The surface we are looking at belongs to a SnoaL-like domain-containing protein from Actinomycetes. It offers a binder an exposed isoleucine, a tryptophan, several arginines and an acidic loop, and our binder, a nanobody, covers it with all three CDR loops.

The target sequence is: MTDSALLASLLERVQLLEDKAAIHEVLTAYGPAVDAGDAEAVGELWAEDAVYDVDIRLMEGRDAIMKMVRTRPHQDYIEEGCGHLLDPVHIRVDGDTAVATCHSLLLRRNADSDSFRVWRVSANRFELARIDGSWKIVRRTSRLLDGSTAARDLLASARR

The starting nanobody is: QVQLVESGGGLVQAGGSLRLSCAASRRISLFGGVAWFRQAPGKEREFVAKISMSDGSTTYGDSVKGRFTISRDKGKNTVYLQMDSLKPEDTAVYYCAALAWESDGIDEEYFDYWGQGTQVTVSS

Predicted structure:
Amino acid sequence: MTDSALLASLLERVQLLEDKAAIHEVLTAYGPAVDAGDAEAVGELWAEDAVYDVDIRLMEGRDAIMKMVRTRPHQDYIEEGCGHLLDPVHIRVDGDTAVATCHSLLLRRNADSDSFRVWRVSANRFELARIDGSWKIVRRTSRLLDGSTAARDLLASARR
Amino acid sequence: QVQLVESGGGLVQAGGSLRLSCAASRRISLFGGVAWFRQAPGKEREFVAKISMSDGSTTYGDSVKGRFTISRDKGKNTVYLQMDSLKPEDTAVYYCAALAWESDGIDEEYFDYWGQGTQVTVSS
Repeated sequence: MTDSALLASLLERVQLLEDKAAIHEVLTAYGPAVDAGDAEAVGELWAEDAVYDVDIRLMEGRDAIMKMVRTRPHQDYIEEGCGHLLDPVHIRVDGDTAVATCHSLLLRRNADSDSFRVWRVSANRFELARIDGSWKIVRRTSRLLDGSTAARDLLASARR
Repeated sequence: QVQLVESGGGLVQAGGSLRLSCAASRRISLFGGVAWFRQAPGKEREFVAKISMSDGSTTYGDSVKGRFTISRDKGKNTVYLQMDSLKPEDTAVYYCAALAWESDGIDEEYFDYWGQGTQVTVSS
């Protein structure tokens, strides 16, 4: 009786740790995959009908996100040198869904020097779901941190 | 929804100056960049100038370099084209265009948003 309840409790705790680790792997794979120009690896991170909402641009569906990787201007960034970086991600799991928040940096190489510049600093909110046993991004919302309340509210949304 | 509206066109004598404005319906910082193109009668639309929103760098077409200056007003949703030492060859409809994402490309196919244009006429 108490052993059975203890086992159930331990399994829930292990599942939570495993889920956070799996979500961390999904989110940290994005930058390397997109900077490698690996549209297939990028696509595997997203649900088929996922949405990537970036300020004035909306990408609806995995295929649209993969197309972004395959086309200009993203291919130009890769050729010239770039980095899509996330800082450490704050993750909240609720059963088969999760929310994560972080900053993102888009770095580009300067053509007439060997230095890099920070192009954009953005707030990010990820909504994830467990689909067929794997964690997938269902929605990513990204907002430029230019002093607007929209970006700050997005970062604050991790508490909810 | 993004809208771009040009203003400041008109008639000017050769050697004169005009300043064009491009007002955006969204904050300029959200775009990758803003550019001016022009189309003279019977000619293809050509690149004039571009400003990057990420670092403020500028690019100019060879025919206008040294005479035109592109700039932005961070306190407003506006990009400017200062046109000095105008020549009859500068007579054209001038268009404002914007990138959703930053790009070094200057071909019109890179630009996602377009204004309706403003006429500039330079008399000899």

Residues are numbered sequentially along each chain, without an antibody numbering scheme. Every structure and every change in binding comes from a computer model judging predicted interfaces, and none is measured.

We begin with L30G+A100W+Y113F, which likely makes the nanobody a far looser binder than the starting design. Its Leu30, in CDR1, rests against the target's Asp55, Ile56 and Leu144, while in CDR3 Ala100 grazes Ile56 and Arg57, and Tyr113 leans on Ile56. The variant cannot be placed reliably. Stripping one side chain while greatly enlarging another may spoil the fit around Ile56.

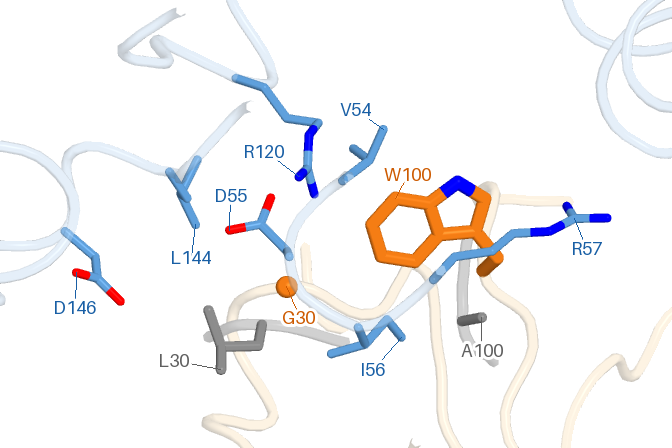
L30G and A100W near the target's Asp55, Ile56 and Arg57, with old side chains gray, new ones orange and target residues blue. Dashes in these pictures mark polar contacts in a single prediction; the text goes by what most predictions agree on, which may be fewer bonds.

Introducing R27F+F31W+E102L is predicted to lower binding sharply. In CDR1, Arg27 forms a salt bridge with the target's Asp146 and Phe31 touches its Ile56; in CDR3, Glu102 lies against the target's Trp119. No dependable pose emerges. Phenylalanine cannot keep the salt bridge, but any of the three substitutions could be responsible.

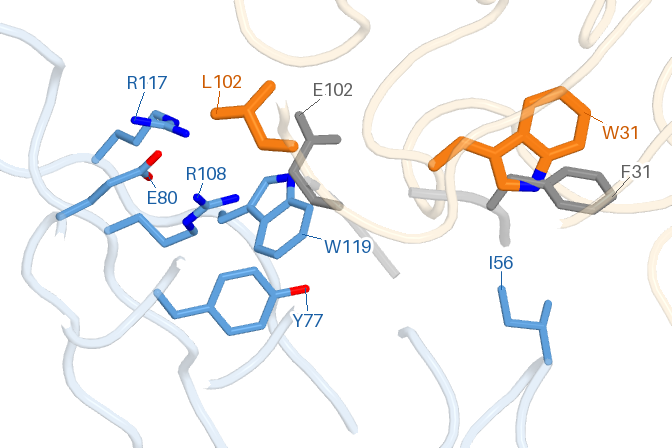
E102L and F31W with the target's Ile56, Tyr77 and Trp119.

The R27K+F31V form performs far worse in the model than the starting design, and its position is again uncertain. Lysine keeps the positive charge and valine stays hydrophobic, so perhaps shape matters too: arginine's broad tip against the target's Asp146, or a full ring against its Ile56.

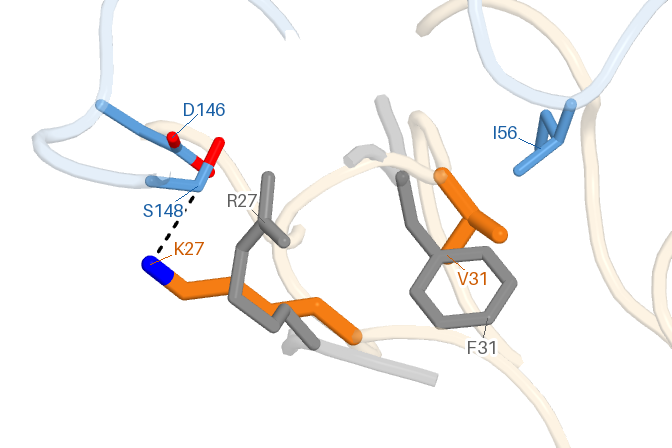
R27K and F31V beside the target's Ile56 and Asp146.

With Y110K+Y113R in place, predicted binding is much weaker. These CDR3 tyrosines both supply a ring and a hydrogen bond, Tyr110 to the target's Arg72 and Tyr113 to its Ile56, where the bond goes to the backbone. The model finds no convincing arrangement, plausibly because the new positive charges face a surface already rich in arginine.

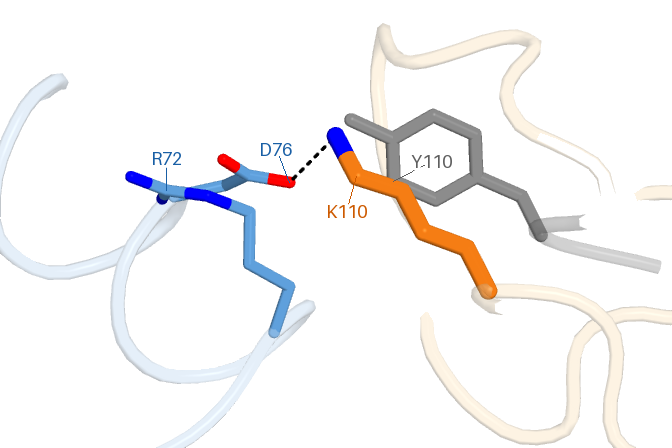
Y110K near the target's Arg72 and Asp76.

For the L30V+S103F variant, the computed strength of binding grows. The binder's Val30 keeps the target's Asp55 and Ile56 but lets go of Leu144. In CDR3, Ser103 only skims the target's Pro73 and Asp76, whereas Phe103 settles against Arg72 and Pro73, both good partners for an aromatic ring. The binder's Arg27 also gains contact with Asp146, including a hydrogen bond to its backbone. We cannot divide the credit, and both substitutions go forward in the best design so far.

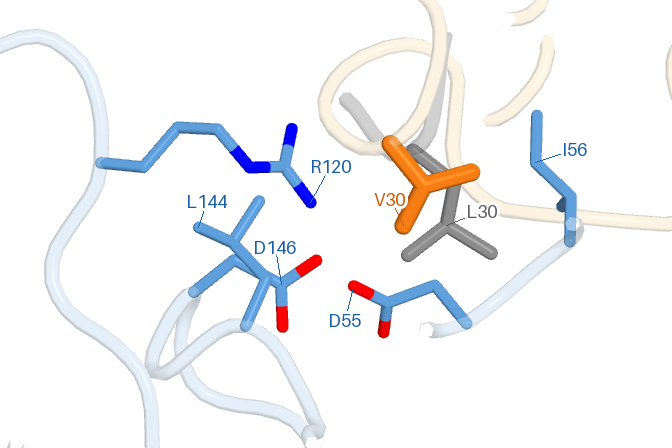
L30V with the target's Asp55, Ile56 and Leu144.

R27Y+D55E likely makes the binder far looser than the best design so far. Tyrosine gives up the charge that pairs with the target's Asp146, and glutamate lengthens the binder's own Asp55, which sits in CDR2 against the target's Arg117. Without a trustworthy pose, the lost salt bridge is only a suspect.

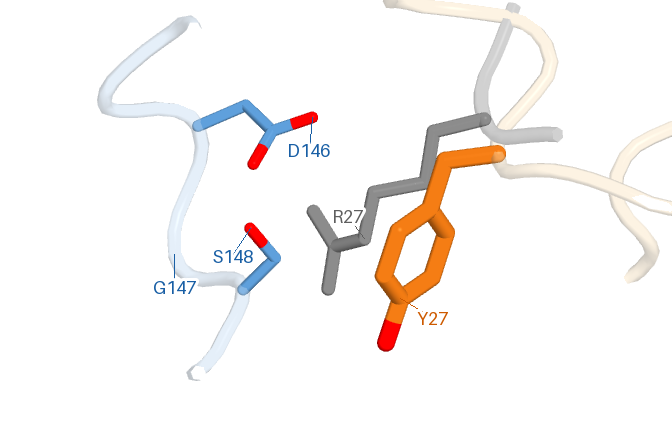
R27Y beside the target's Asp146, Gly147 and Ser148.

Introducing S54F+I106N is expected to raise binding. Ser54, in CDR2, hydrogen-bonds to the target's Arg117 and touches Trp119. Phe54 trades those bonds for broader contact with Arg108, Arg117 and Trp119, whose flat groups can suit a ring. CDR3 position 106 has no lasting target contact before or after, so any contribution from it is unexplained. We carry both forward.

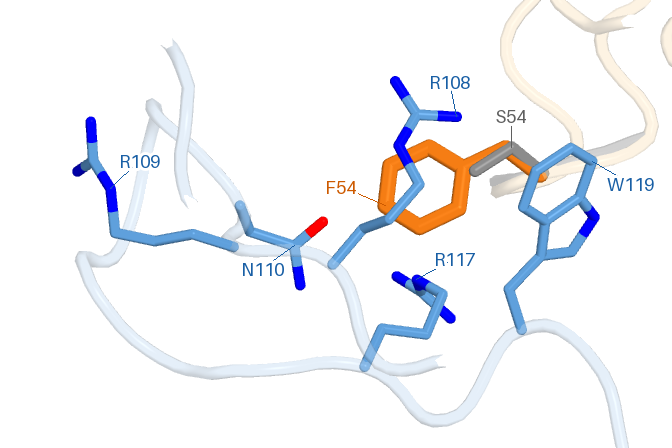
S54F among the target's Arg108, Arg117 and Trp119.

The F31D+G32H+E102I form performs far worse, as modelled, than the best design so far, and has no reliable placement. It puts a charge where the binder's Phe31 meets the target's Ile56, and adds bulk at Gly32, a CDR1 residue just within reach of Arg57 and Trp119. It also removes the binder's Glu102, by now paired with the target's Arg108. Each is a plausible cost.

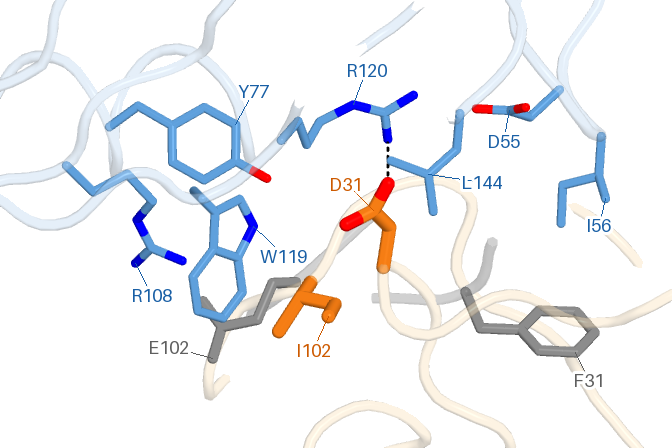
E102I and F31D with the target's Ile56, Arg108 and Trp119.

With F54Y+A100L in place, binding is predicted to be much weaker. Tyrosine adds a hydroxyl to the ring lying against the target's Arg108, Arg117 and Trp119. Leucine enlarges the binder's Ala100, whose backbone hydrogen-bonds to the target's Arg57. Such a close approach may leave little room, though the pose is too uncertain to tell.

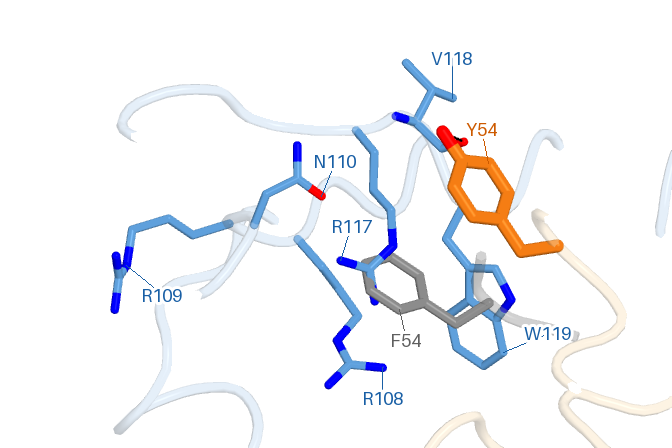
F54Y near the target's Arg108, Arg117 and Trp119.

For the A100T+Y113E variant, predicted binding strength shrinks greatly. The binder's Thr100 touches the target's Ile56 but loses the backbone bond to Arg57, and Glu113 drops the tyrosine's hold on Ile56 altogether. The losses spread: the binder's Arg26 leaves Ile56, and its Val30 and Met53 lose backbone bonds to Arg57 and Trp119. This suggests that the loops depend on one another for their seating.

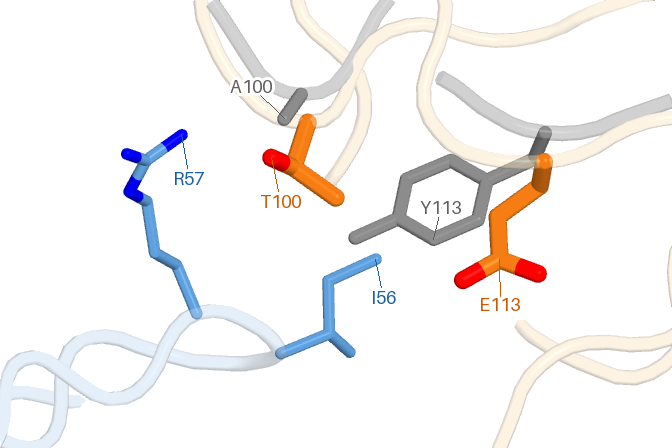
A100T and Y113E beside the target's Ile56 and Arg57.

F54S+E102G+Y113F likely makes the binder tighter than the best design so far. The restored Ser54 hydrogen-bonds to the target's Arg108 and Arg117. The binder's Gly102 gives up its side-chain contacts with Arg108 and Trp119 but keeps its backbone bond to Tyr77, and Phe113 stays on Ile56 without tyrosine's hydrogen bond. Meanwhile the binder's Trp101 gains the target's Met59 and Met68, and its Asp104 takes over the salt bridge to Arg108. Glycine may let CDR3 settle more closely, but no substitution is isolated, and all three are kept.

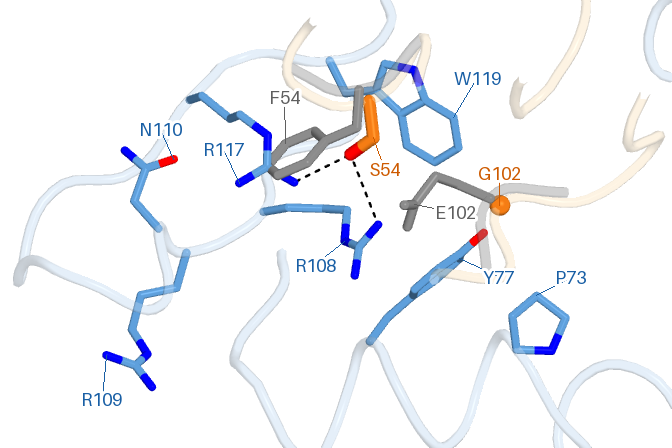
F54S and E102G with the target's Tyr77, Arg108, Arg117 and Trp119.

Introducing R27N+F103Y is predicted to lower binding a great deal. The binder's Asn27, short and neutral, hardly reaches the target's Asp146. Its Tyr103 leaves Arg72 and Pro73 and merely brushes Asp76, so the added hydroxyl may not suit that spot. The binder's Ser54 also loses its bond to Arg108, and its Trp101 slips off Met68.

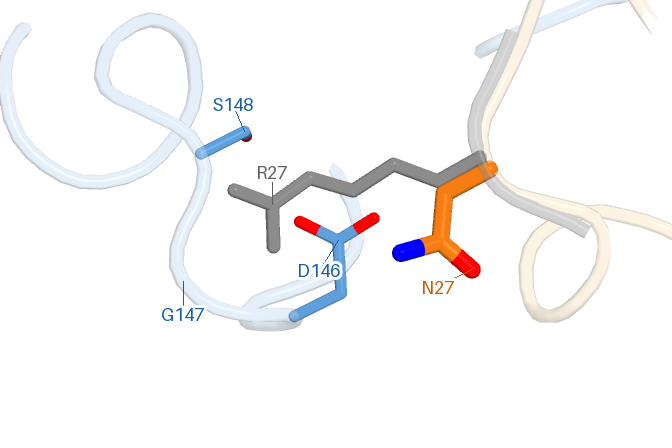
R27N near the target's Asp146 and Ser148.

The S54G+A100L form is computed to perform far worse than the best design so far, with no credible pose. Glycine removes the hydroxyl that engages the target's Arg108 and Arg117, and leucine may again crowd the approach to its Arg57.

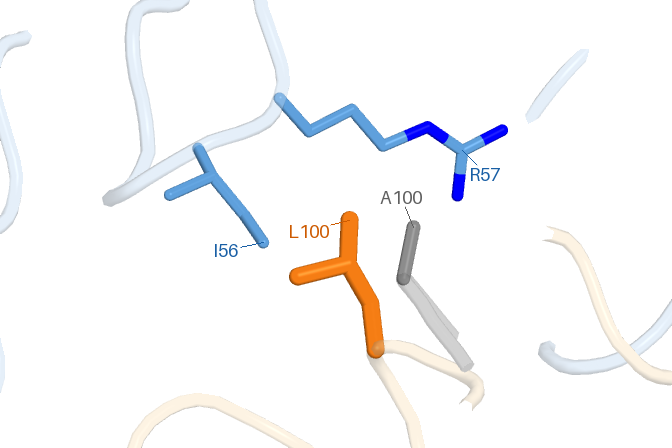
A100L beside the target's Ile56 and Arg57.

With W101N+Y110L in place, modelled binding is much weaker. In CDR3, Trp101 spans the target's Arg57, Met59, Met68 and Pro73; asparagine exchanges all that for a hydrogen bond to Arg120, apparently poor compensation. The binder's Leu110 cannot keep tyrosine's bond to Arg72 and makes no consistent contact. Its Val30 also leaves the target's Asp55, and its Asp104 parts from Arg108.

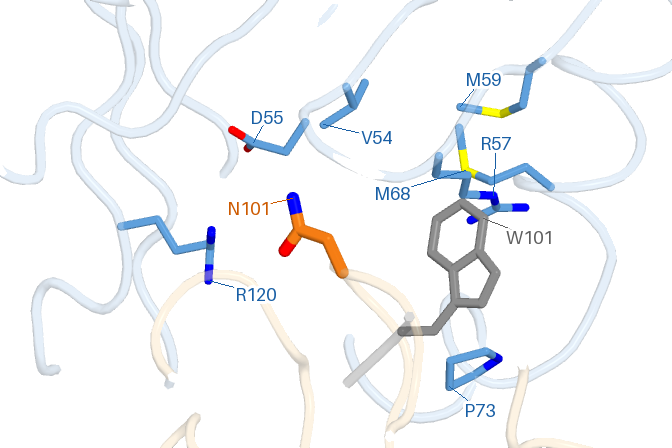
W101N among the target's Arg57, Met59, Met68, Pro73 and Arg120.

For the S54G+F113Y variant, the expected strength of binding shrinks markedly. The binder's Tyr113 regains its bond to the backbone of the target's Ile56, but Gly54 loses the bonds to Arg108 and Arg117 and scarcely meets Trp119. Its neighbors Met53 and Asp55 lose their hold on Trp119 and Arg117, respectively. Since Tyr113 served in earlier best designs, glycine is the likelier cause.

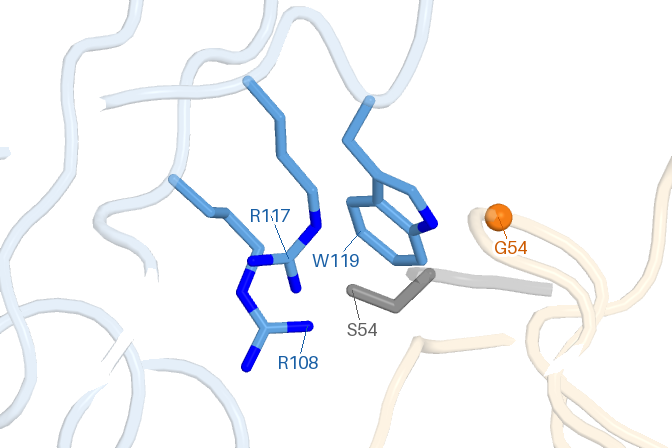
S54G with the target's Arg108, Arg117 and Trp119.

S54W+A100S likely makes the binder far looser than the best design so far. The binder's Trp54 lies against the target's Arg108, Arg117 and Trp119, keeping the backbone bond to Arg117 but losing serine's side-chain bonds. Its Ser100 touches Arg57 without the backbone bond, its Asp55 leaves Arg117, and its Trp101 leaves both target methionines. Phenylalanine was accommodated at 54, so a ring as such is probably not the trouble; tryptophan's greater size or the change at 100 may be.

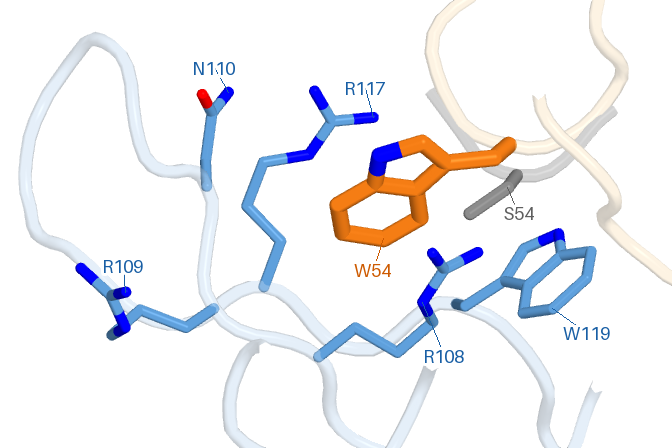
S54W among the target's Arg108, Arg117 and Trp119.

The best design overall comes from the F54S+E102G+Y113F round. It carries L30V+E102G+S103F+I106N+Y113F relative to the start, has a confidently modelled interface, and is predicted to bind far better.

Its sequence is: QVQLVESGGGLVQAGGSLRLSCAASRRISVFGGVAWFRQAPGKEREFVAKISMSDGSTTYGDSVKGRFTISRDKGKNTVYLQMDSLKPEDTAVYYCAALAWGFDGNDEEYFDFWGQGTQVTVSS

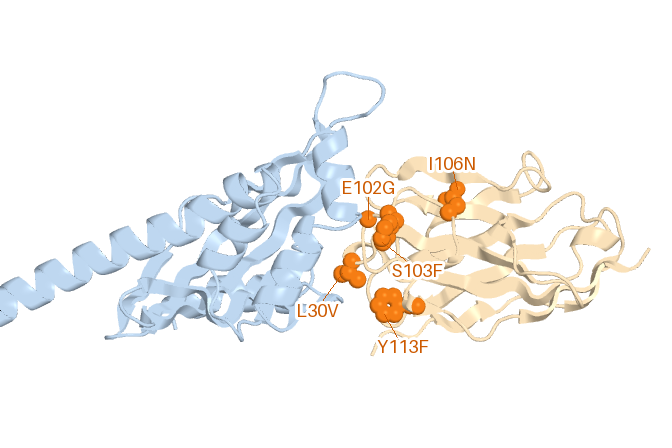
The whole final complex, with the target pale blue, the binder pale orange and side chains that differ from the start as orange spheres.

So what does this target want? Bearing in mind that the substitutions always came in groups, the predictions favor hydrophobic side chains around the target's Ile56, supplied by the binder's Val30, Phe31 and Phe113, and an arginine at 27 facing Asp146. In CDR3 they favor alanine at 100, its backbone bonded to the target's Arg57; tryptophan at 101 against Met59, Met68 and Pro73; glycine at 102; phenylalanine at 103 on Arg72 and Pro73; and tyrosine at 110 bonded to Arg72. The target's Arg108 and Arg117 are well served by the binder's Ser54 and Asp104, although Phe54 also appears in an improved design.

The predictions argue against replacing the binder's Arg27, even with lysine, enlarging Ala100, shrinking Trp101, cutting position 54 down to glycine, or putting charges at 31, 110 or 113.